Biochemist: The target is a BC1872 family protein from Paenibacillus: MTQIAEVTKELILGMLPCRELDALVGKYVVEETPEIKWYAVNKEETVIHKDFIFQSEADEWLEFDKEHGPERGLKIVRRELYSKYSEDMFDAWAVEERIVELRLQAKYCESLKRVVVGTGEYVGMFDYIHATPAQRCKAALLAVLDL

The starting nanobody, numbered sequentially, is: QVQLQESGGGLVQAGGSLRLSCAASGNGVNPLNMGWYRQAPGKERELVASISVTGRTKYADSVKGRFTISRDNAKNTVYLQMNSLKPEDTAVYYCAAETLNNVNLGGDSEDRYNYWGQGTQVTVSS

Structure prediction before any mutation:
């Protein structure tokens, strides 16, 4: 279970490209239905076996593992897999398409200025058209969540 | 803390209409996704309708075409317009909301909502 105690402008601005940023964008901006996968992990959350489509498959695999080897403390975890909006420009394209659908272009551009400028003194138009996937994700979240 | 207050429930004859309201109040209220659930006696609670922060709606198949969810962001209120009511719609109706506090990214449908109302009874007589 992934929880964020409070989603604020400061939190969003400080995020690096990551699964949590992708999930926020997927959930609130794109409203993507995530792919559900089941994983067997150890105590350190290291993936031991991945990509089960059904929980029942993962549970059966785990029961077999317990019966046929030393106890390893494995557990089955559910993961929601969103597109890599914050890392992949092709996936980030869906973010801007959603901004157009929502008619939030002006607010998005205002937010993008804040994300790209940060505390810098000078930013030109080139910096905006070269915004990274993560910067676009942050700007979209700020616009949609009205932060 | 956020509090949700449902209103508009009651007794109505089959074929009638009711409009439920759910107002969110409290310090720092900023509802994101909101929804209506219902629970009939002896049954599990089920989704009736939901509305996202962007206004995208979803409906249970059993109410599609008869019920309409809407929201008024200025009032932090979600509505459920229920038309062509049937005795099968008899249940306690619960409002659910998600806010920027304690966002749950990995939860199932009910688990994503961190605030719930007390419920309002809707009874549809034949």
């Amino acid at each position: 279970m992934t929880q964020i105690a409070e989603v604020t402008k400061e939190l969003i601005l400080g995020m690096l490209p990551c699964r949590e940023l992708d999930a926020l964008v997927g959930k609130y901006v794109v409203e993507e239905t995530p792919e559900i996968k089941w994983y067997a992990v150890n105590k350190e959350e290291t993936v031991i076996h991945k990509d089960f489509i059904f929980q029942s498959e993962a549970d059966e695999w785990l029961e077999f593992d317990k019966e046929h080897g030393p106890e390893r403390g494995l557990k089955i975890v559910r993961r929601e897999l969103y597109s890599k909006y914050s890392e992949d420009m092709f996936d980030a394209w869906a973010v801007e398409e959603r901004i157009v659908e929502l008619r939030l272009q002006a607010k998005y551009c205002e937010s993008l200025k804040r994300v790209v400028v940060g505390t810098g003194e000078y930013v030109g138009m080139f910096d905006y058209i070269h915004a990274t996937p993560a910067q676009r994700c942050k700007a979209a979240l700020l616009a949609v969540l009205d932060l | 803390q956020v509090q949700l207050q449902e209103s508009g429930g009651g007794l109505v004859q089959a074929g009638g209409s009711l409009r439920l309201s759910c107002a969110a109040s409290g310090n720092g209220v900023n509802p994101l996704n909101m929804g209506w659930y219902r629970q009939a006696p002896g049954k599990e609670r089920e989704l009736v309708a939901s509305i996202s922060v962007t206004g995208r709606t979803k409906y249970a198949d059993s109410v599609k075409g008869r019920f309409t969810i809407s929201r008024d962001n200025a009032k932090n209120t979600v509505y459920l317009q229920m038309n062509s009511l049937k005795p099968e719609d008899t249940a306690v109706y619960y409002c659910a909301a998600e806010t920027l506090n304690n966002v749950n990214l990995g939860g199932d449908s009910e688990d994503r909502y961190n605030y719930w109302g007390q419920g309002t009874q809707v009874t549809v007589s034949s």

Structural biologist: All structures and binding outcomes here are computed predictions, not measurements.

Biochemist: Does the p.Asn33Ala + p.Val53Arg + p.Asp111Asn variant lose affinity for the target?

Structural biologist: No, it gains predicted affinity and becomes the reference. In CDR2, Val53 only grazes the target, whereas the longer Arg53 hydrogen-bonds to the backbone of target Val144 and packs against Leu145. Ala33 gives up marginal CDR1 contacts, and CDR3 position 111 has no steady contact either way. Arginine is the plausible contributor, but this step doesn't isolate it.

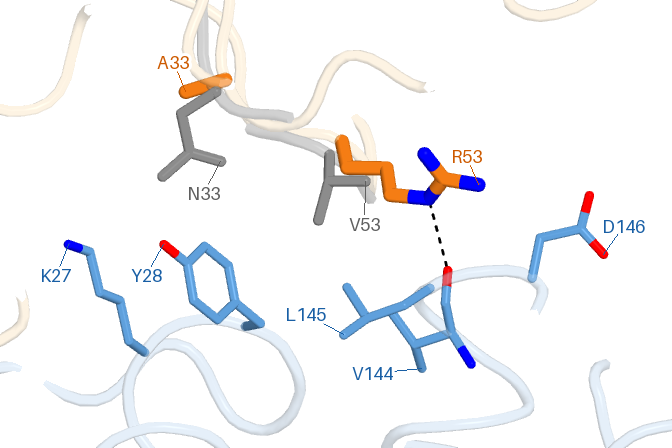
Mutations p.Val53Arg and p.Asn33Ala near target Tyr28, Val144 and Leu145, with old side chains gray, new ones orange and target residues blue. Here and below, any dashes link polar atoms that lie close in one sampled model; only those that persist from model to model count as bonds in the text.

Biochemist: Would p.Val103Asp be preferred over the reference?

Structural biologist: No, the reference is predicted to bind far better, and the variant has no reliable pose. Val103, in CDR3, pairs backbones with target Ile4 and nestles against Val7 and Tyr28. Burying a charge on that hydrophobic surface is probably costly.

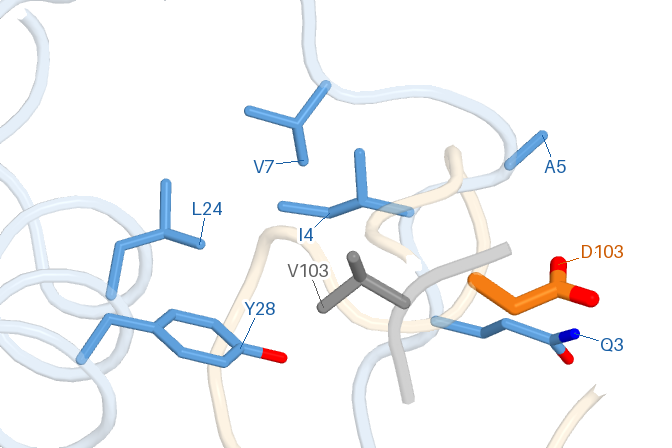
Mutation p.Val103Asp, overlaid on the earlier pose, with target Ile4, Val7 and Tyr28.

Biochemist: In the model, does p.Asn30Thr + p.Leu100Ile + p.Leu105Pro tighten or loosen the complex?

Structural biologist: It loosens it greatly, leaving no dependable pose. In the reference, Asn30 in CDR1 hydrogen-bonds to the target's Leu145 backbone, while CDR3's Leu100 and Leu105 pair backbones with target Val7 and Thr2 and add hydrophobic packing. Proline lacks a backbone NH and could disrupt that pairing, though any of the three may be responsible.

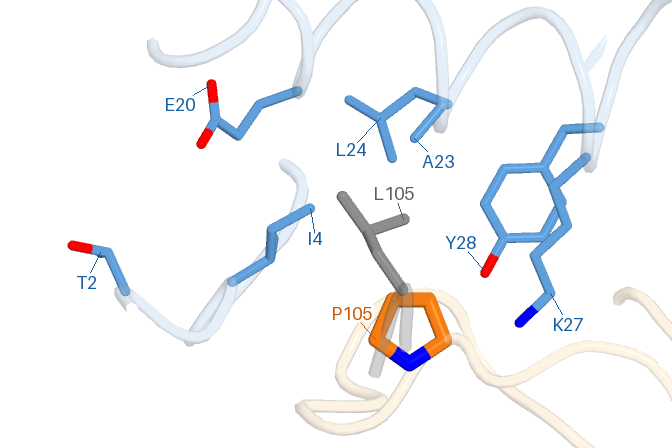
Mutation p.Leu105Pro with target Thr2, Ile4, Ala23 and Leu24.

Biochemist: What happens to affinity with p.Glu110Arg?

Structural biologist: Predicted affinity holds steady, so the reference stays. Glu110 in CDR3 has no steady contact; arginine packs against target Arg78, but brings like charges together. Elsewhere, binder Glu98 loses its salt bridge to target Lys27 and Asn101 gains packing on target Glu6. These effects may cancel.

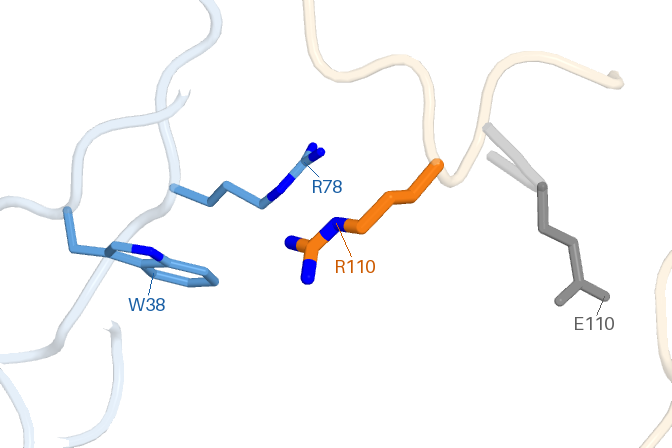
Mutation p.Glu110Arg by target Trp38 and Arg78, with the old binder overlaid on the new pose.

Biochemist: Does the p.Leu100Asn variant lose affinity?

Structural biologist: Yes, predicted affinity is lost. Asparagine keeps the backbone pairing with target Val7 and even adds a hydrogen bond there, but leucine's packing on target Val7, Leu145 and Leu147 disappears. The polar contact apparently can't replace that hydrophobic cover.

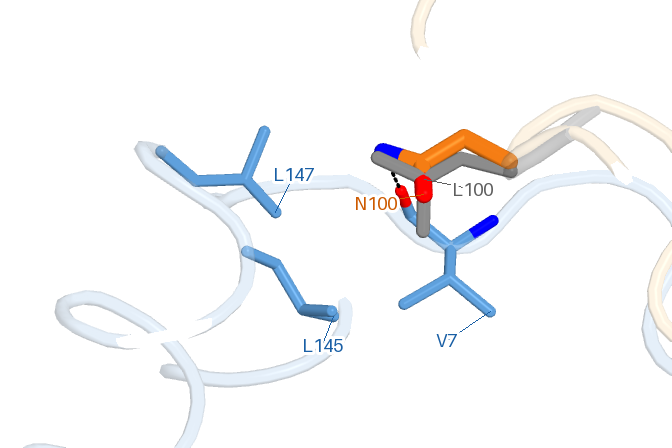
Mutation p.Leu100Asn with target Val7, Leu145 and Leu147.

Biochemist: Would p.Thr54Leu + p.Asn101Val + p.Asn102Trp be preferred over the reference?

Structural biologist: No, the model strongly favors the reference and cannot place the variant confidently. Thr54 in CDR2 hydrogen-bonds to target Glu31 and Arg98, which leucine's side chain cannot do. In CDR3, Asn101 contacts little, while Asn102 hydrogen-bonds to target Gln3 and the Ala5 backbone. Lost polar contacts or tryptophan's bulk could each matter.

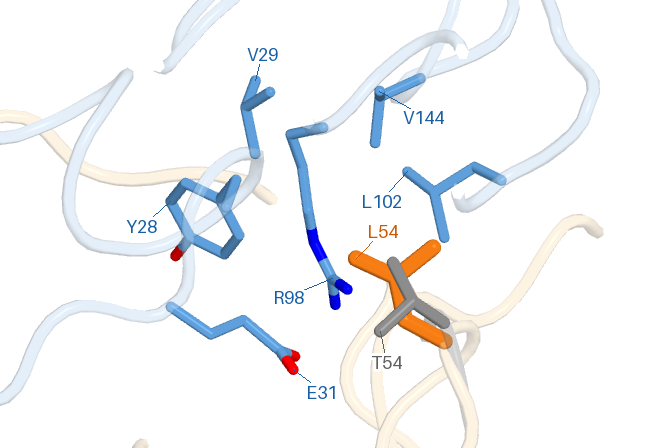
Mutation p.Thr54Leu with target Glu31, Arg98 and Leu102.

Biochemist: Does p.Leu105Met tighten or loosen the modelled complex?

Structural biologist: Neither; it scores about the same and isn't kept. Leucine packs on target Thr2, Ile4, Ala23 and Leu24. Methionine packs on target Gln3 and Leu24, and the backbone pairing shifts from Thr2 to Gln3. Another flexible hydrophobic side chain seems acceptable here.

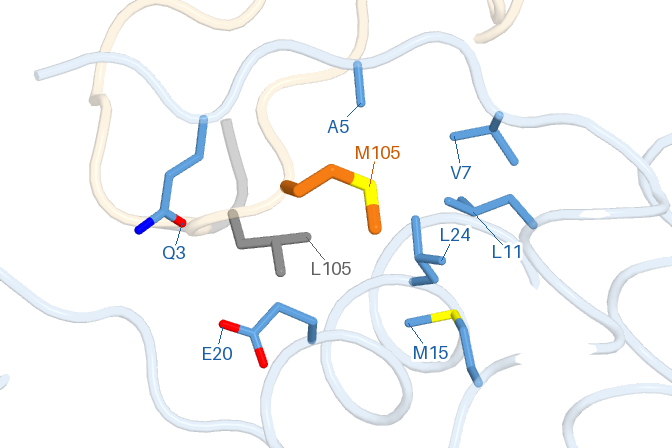
Mutation p.Leu105Met by target Gln3 and Leu24, with the old binder overlaid on the new pose.

Biochemist: What happens to affinity when p.Gly107Pro is introduced?

Structural biologist: Predicted affinity rises, and this becomes the reference, retaining the first step's mutations. Gly107 in CDR3 only brushes target Glu80. Proline packs against target Arg19 and Arg79 and makes a backbone hydrogen bond with Glu80. Its ring probably both fills space and steadies the loop. The gain comes despite losing contacts, including binder Glu98's salt bridge to target Lys27.

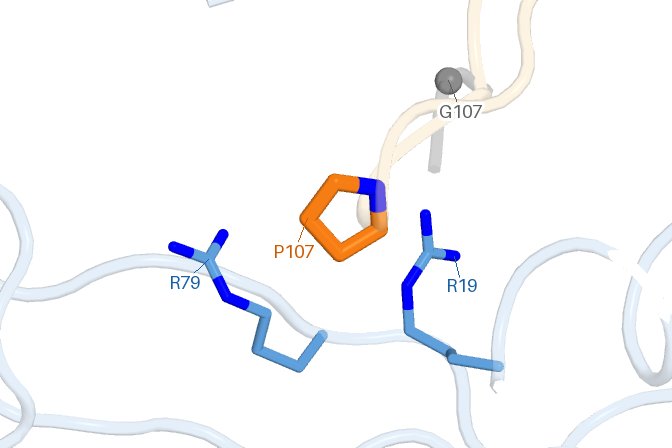
Mutation p.Gly107Pro by target Arg19 and Arg79, with the old binder overlaid on the new pose.

Biochemist: Does the p.Leu100Val variant lose affinity?

Structural biologist: Yes, the predicted loss is large, and the pose changes. Valine sits against target Ala5 and Glu6, giving up leucine's backbone pairing with Val7 and its packing on Val7 and Leu145. Together with the asparagine result, this suggests that position 100 needs leucine's reach and shape as well as its hydrophobicity.

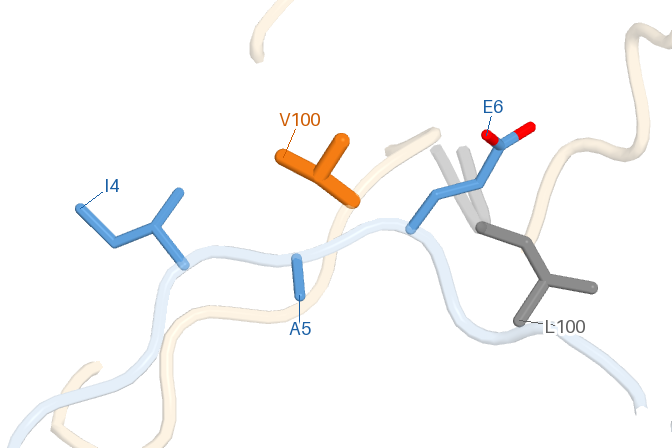
Mutation p.Leu100Val by target Ile4, Ala5 and Glu6, with the old binder overlaid on the new pose.

Biochemist: Would p.Arg53Gln + p.Arg56Lys + p.Ser109Thr be preferred over the reference?

Structural biologist: No, the reference is expected to bind better. Gln53 hydrogen-bonds to the target's Tyr28 backbone instead of those of Val144 and Leu145. Lys56, in CDR2, lacks arginine's salt bridges to target Glu31 and Glu101. Thr109, in CDR3, keeps serine's bonds to target Glu80 but drops the one to Lys27. This step can't apportion the loss.

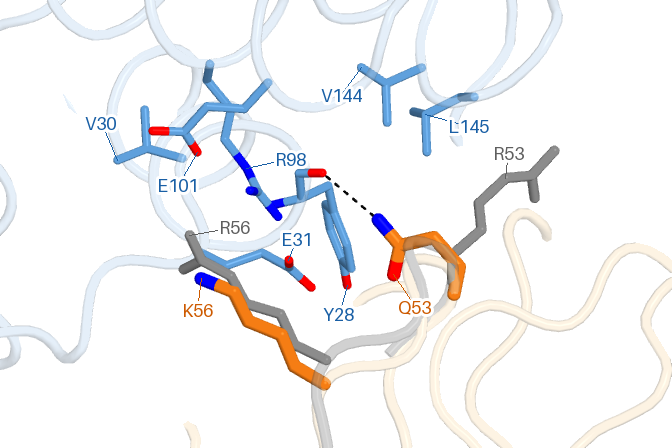
Mutations p.Arg56Lys and p.Arg53Gln with target Tyr28, Glu31, Glu101, Val144 and Leu145.

Biochemist: In the model, does p.Thr54Arg tighten or loosen the complex?

Structural biologist: It loosens it drastically, with no trustworthy pose. Threonine hydrogen-bonds to target Glu31 and Arg98 while packing on Leu102. Arginine is probably too large there and would put a positive charge beside target Arg98. The earlier leucine variant also fits a need for something small and polar.

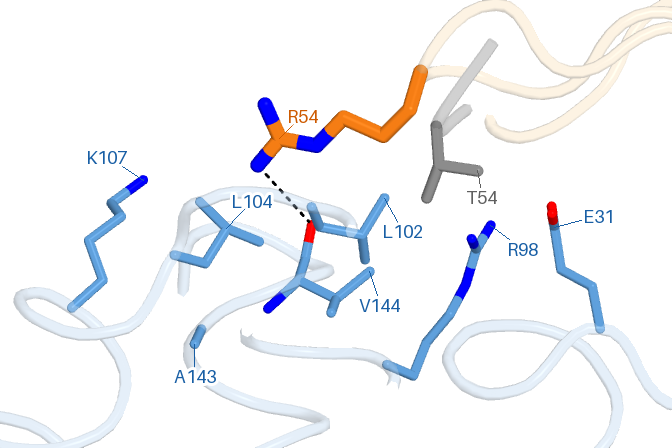
Mutation p.Thr54Arg with target Glu31, Arg98 and Leu102.

Biochemist: What happens to affinity with p.Arg112Lys?

Structural biologist: Predicted affinity falls. Arg112 in CDR3 makes only glancing contact with target Tyr28, and lysine has no steady contact, so direct interactions explain little. Binder Leu105 loses packing on target Gln3 and Ala5, hinting at an indirect effect on the loop.

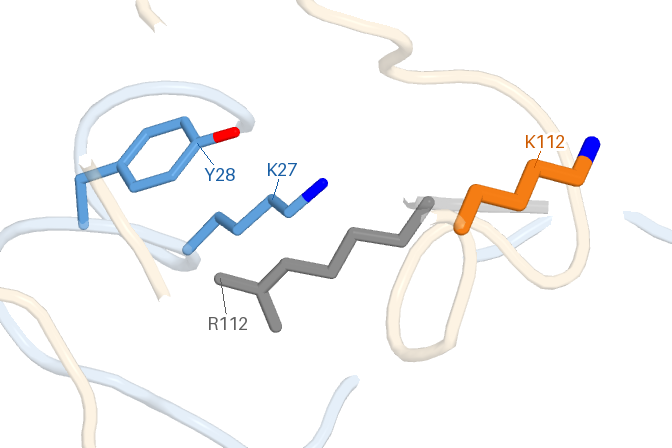
Mutation p.Arg112Lys with target Lys27 and Tyr28.

Biochemist: Does the p.Asn101Arg variant lose affinity?

Structural biologist: Yes, heavily in the prediction, and no convincing pose emerges. Binder Asn101 packs on target Glu6, so a positive charge might look attractive. Perhaps arginine's bulk disturbs the neighboring backbone pairing, but the contacts don't settle it.

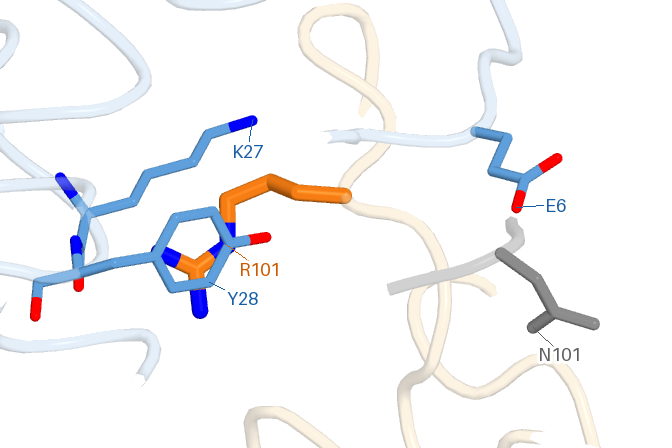
Mutation p.Asn101Arg, overlaid on the earlier pose, with target Glu6, Lys27 and Tyr28.

Biochemist: Would p.Arg56Lys alone be preferred over the reference?

Structural biologist: No; neither is predicted to bind better, so arginine stays. Lysine packs on target Glu31 and hydrogen-bonds to its backbone. Both salt bridges go, but so does the like-charge contact with target Arg98, which may compensate. The earlier triple's loss therefore probably involves Gln53 or Thr109.

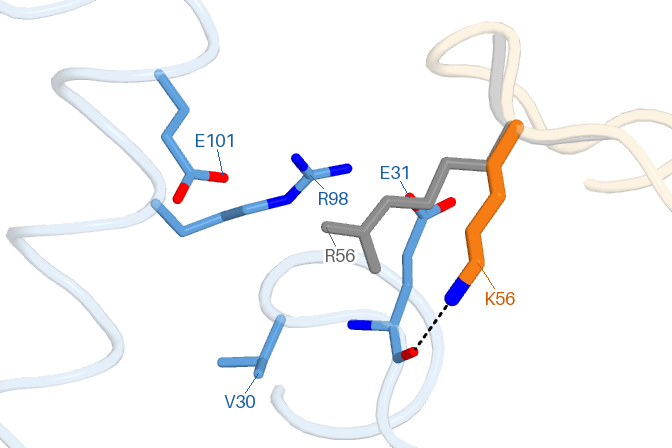
Mutation p.Arg56Lys with target Val30, Glu31, Arg98 and Glu101.

Biochemist: Does p.Asn30Arg + p.Arg56Tyr + p.Asp108Phe tighten or loosen the modelled complex?

Structural biologist: It loosens it sharply, leaving the pose uncertain. Binder Asn30 has little contact in the reference, but the aromatic replacements remove Arg56's charge beside target Glu31 and Glu101, and the salt bridge from CDR3's Asp108 to target Arg78. Lost charge pairing or added bulk could explain it; no single mutation can be blamed.

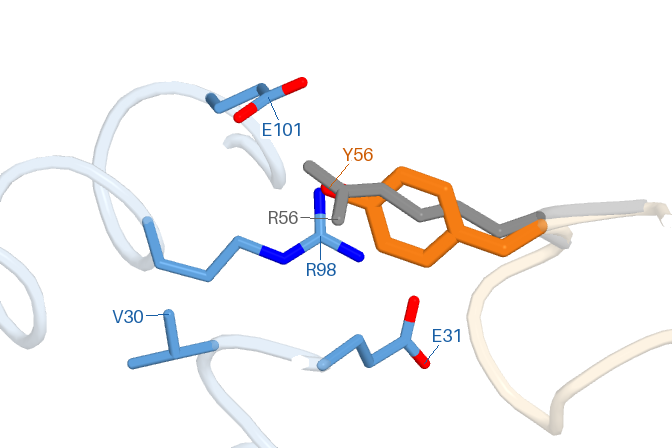
Mutation p.Arg56Tyr, overlaid on the earlier pose, with target Glu31, Arg98 and Glu101.

Biochemist: Which design is best overall?

Structural biologist: The one carrying p.Asn33Ala + p.Val53Arg + p.Gly107Pro + p.Asp111Asn. It is predicted to bind far better than the start, with moderate confidence in the interface. Its sequence is: QVQLQESGGGLVQAGGSLRLSCAASGNGVNPLAMGWYRQAPGKERELVASISRTGRTKYADSVKGRFTISRDNAKNTVYLQMNSLKPEDTAVYYCAAETLNNVNLGPDSENRYNYWGQGTQVTVSS

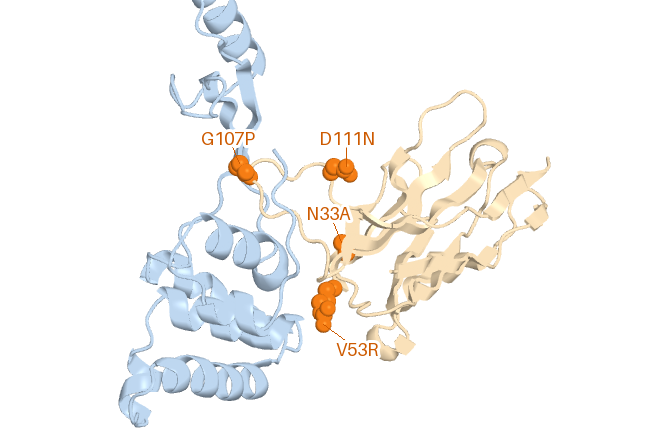
The whole final complex, with the target pale blue, the binder pale orange and side chains that differ from the start as orange spheres.

Biochemist: What does this target want from a binder?

Structural biologist: The predictions favor a CDR3 that pairs backbones with the target's N-terminal stretch and covers target Val7, Leu24, Tyr28 and Leu145. That means leucine at binder position 100, valine at 103, and leucine or methionine at 105. Proline at 107 suits target Arg19 and Arg79, with binder Asp108 and Ser109 supplying polar partners for target Arg78 and Glu80.

In CDR2, they favor a small hydroxyl side chain at 54 between target Glu31 and Arg98, and arginine or lysine at 56. Arginine at 53, reaching the target's Val144 and Leu145 backbone, looks useful, though it is never changed alone.

They disfavor a negative charge at binder position 103, asparagine or valine at 100, arginine at 54 or 101, and even the conservative change to lysine at 112.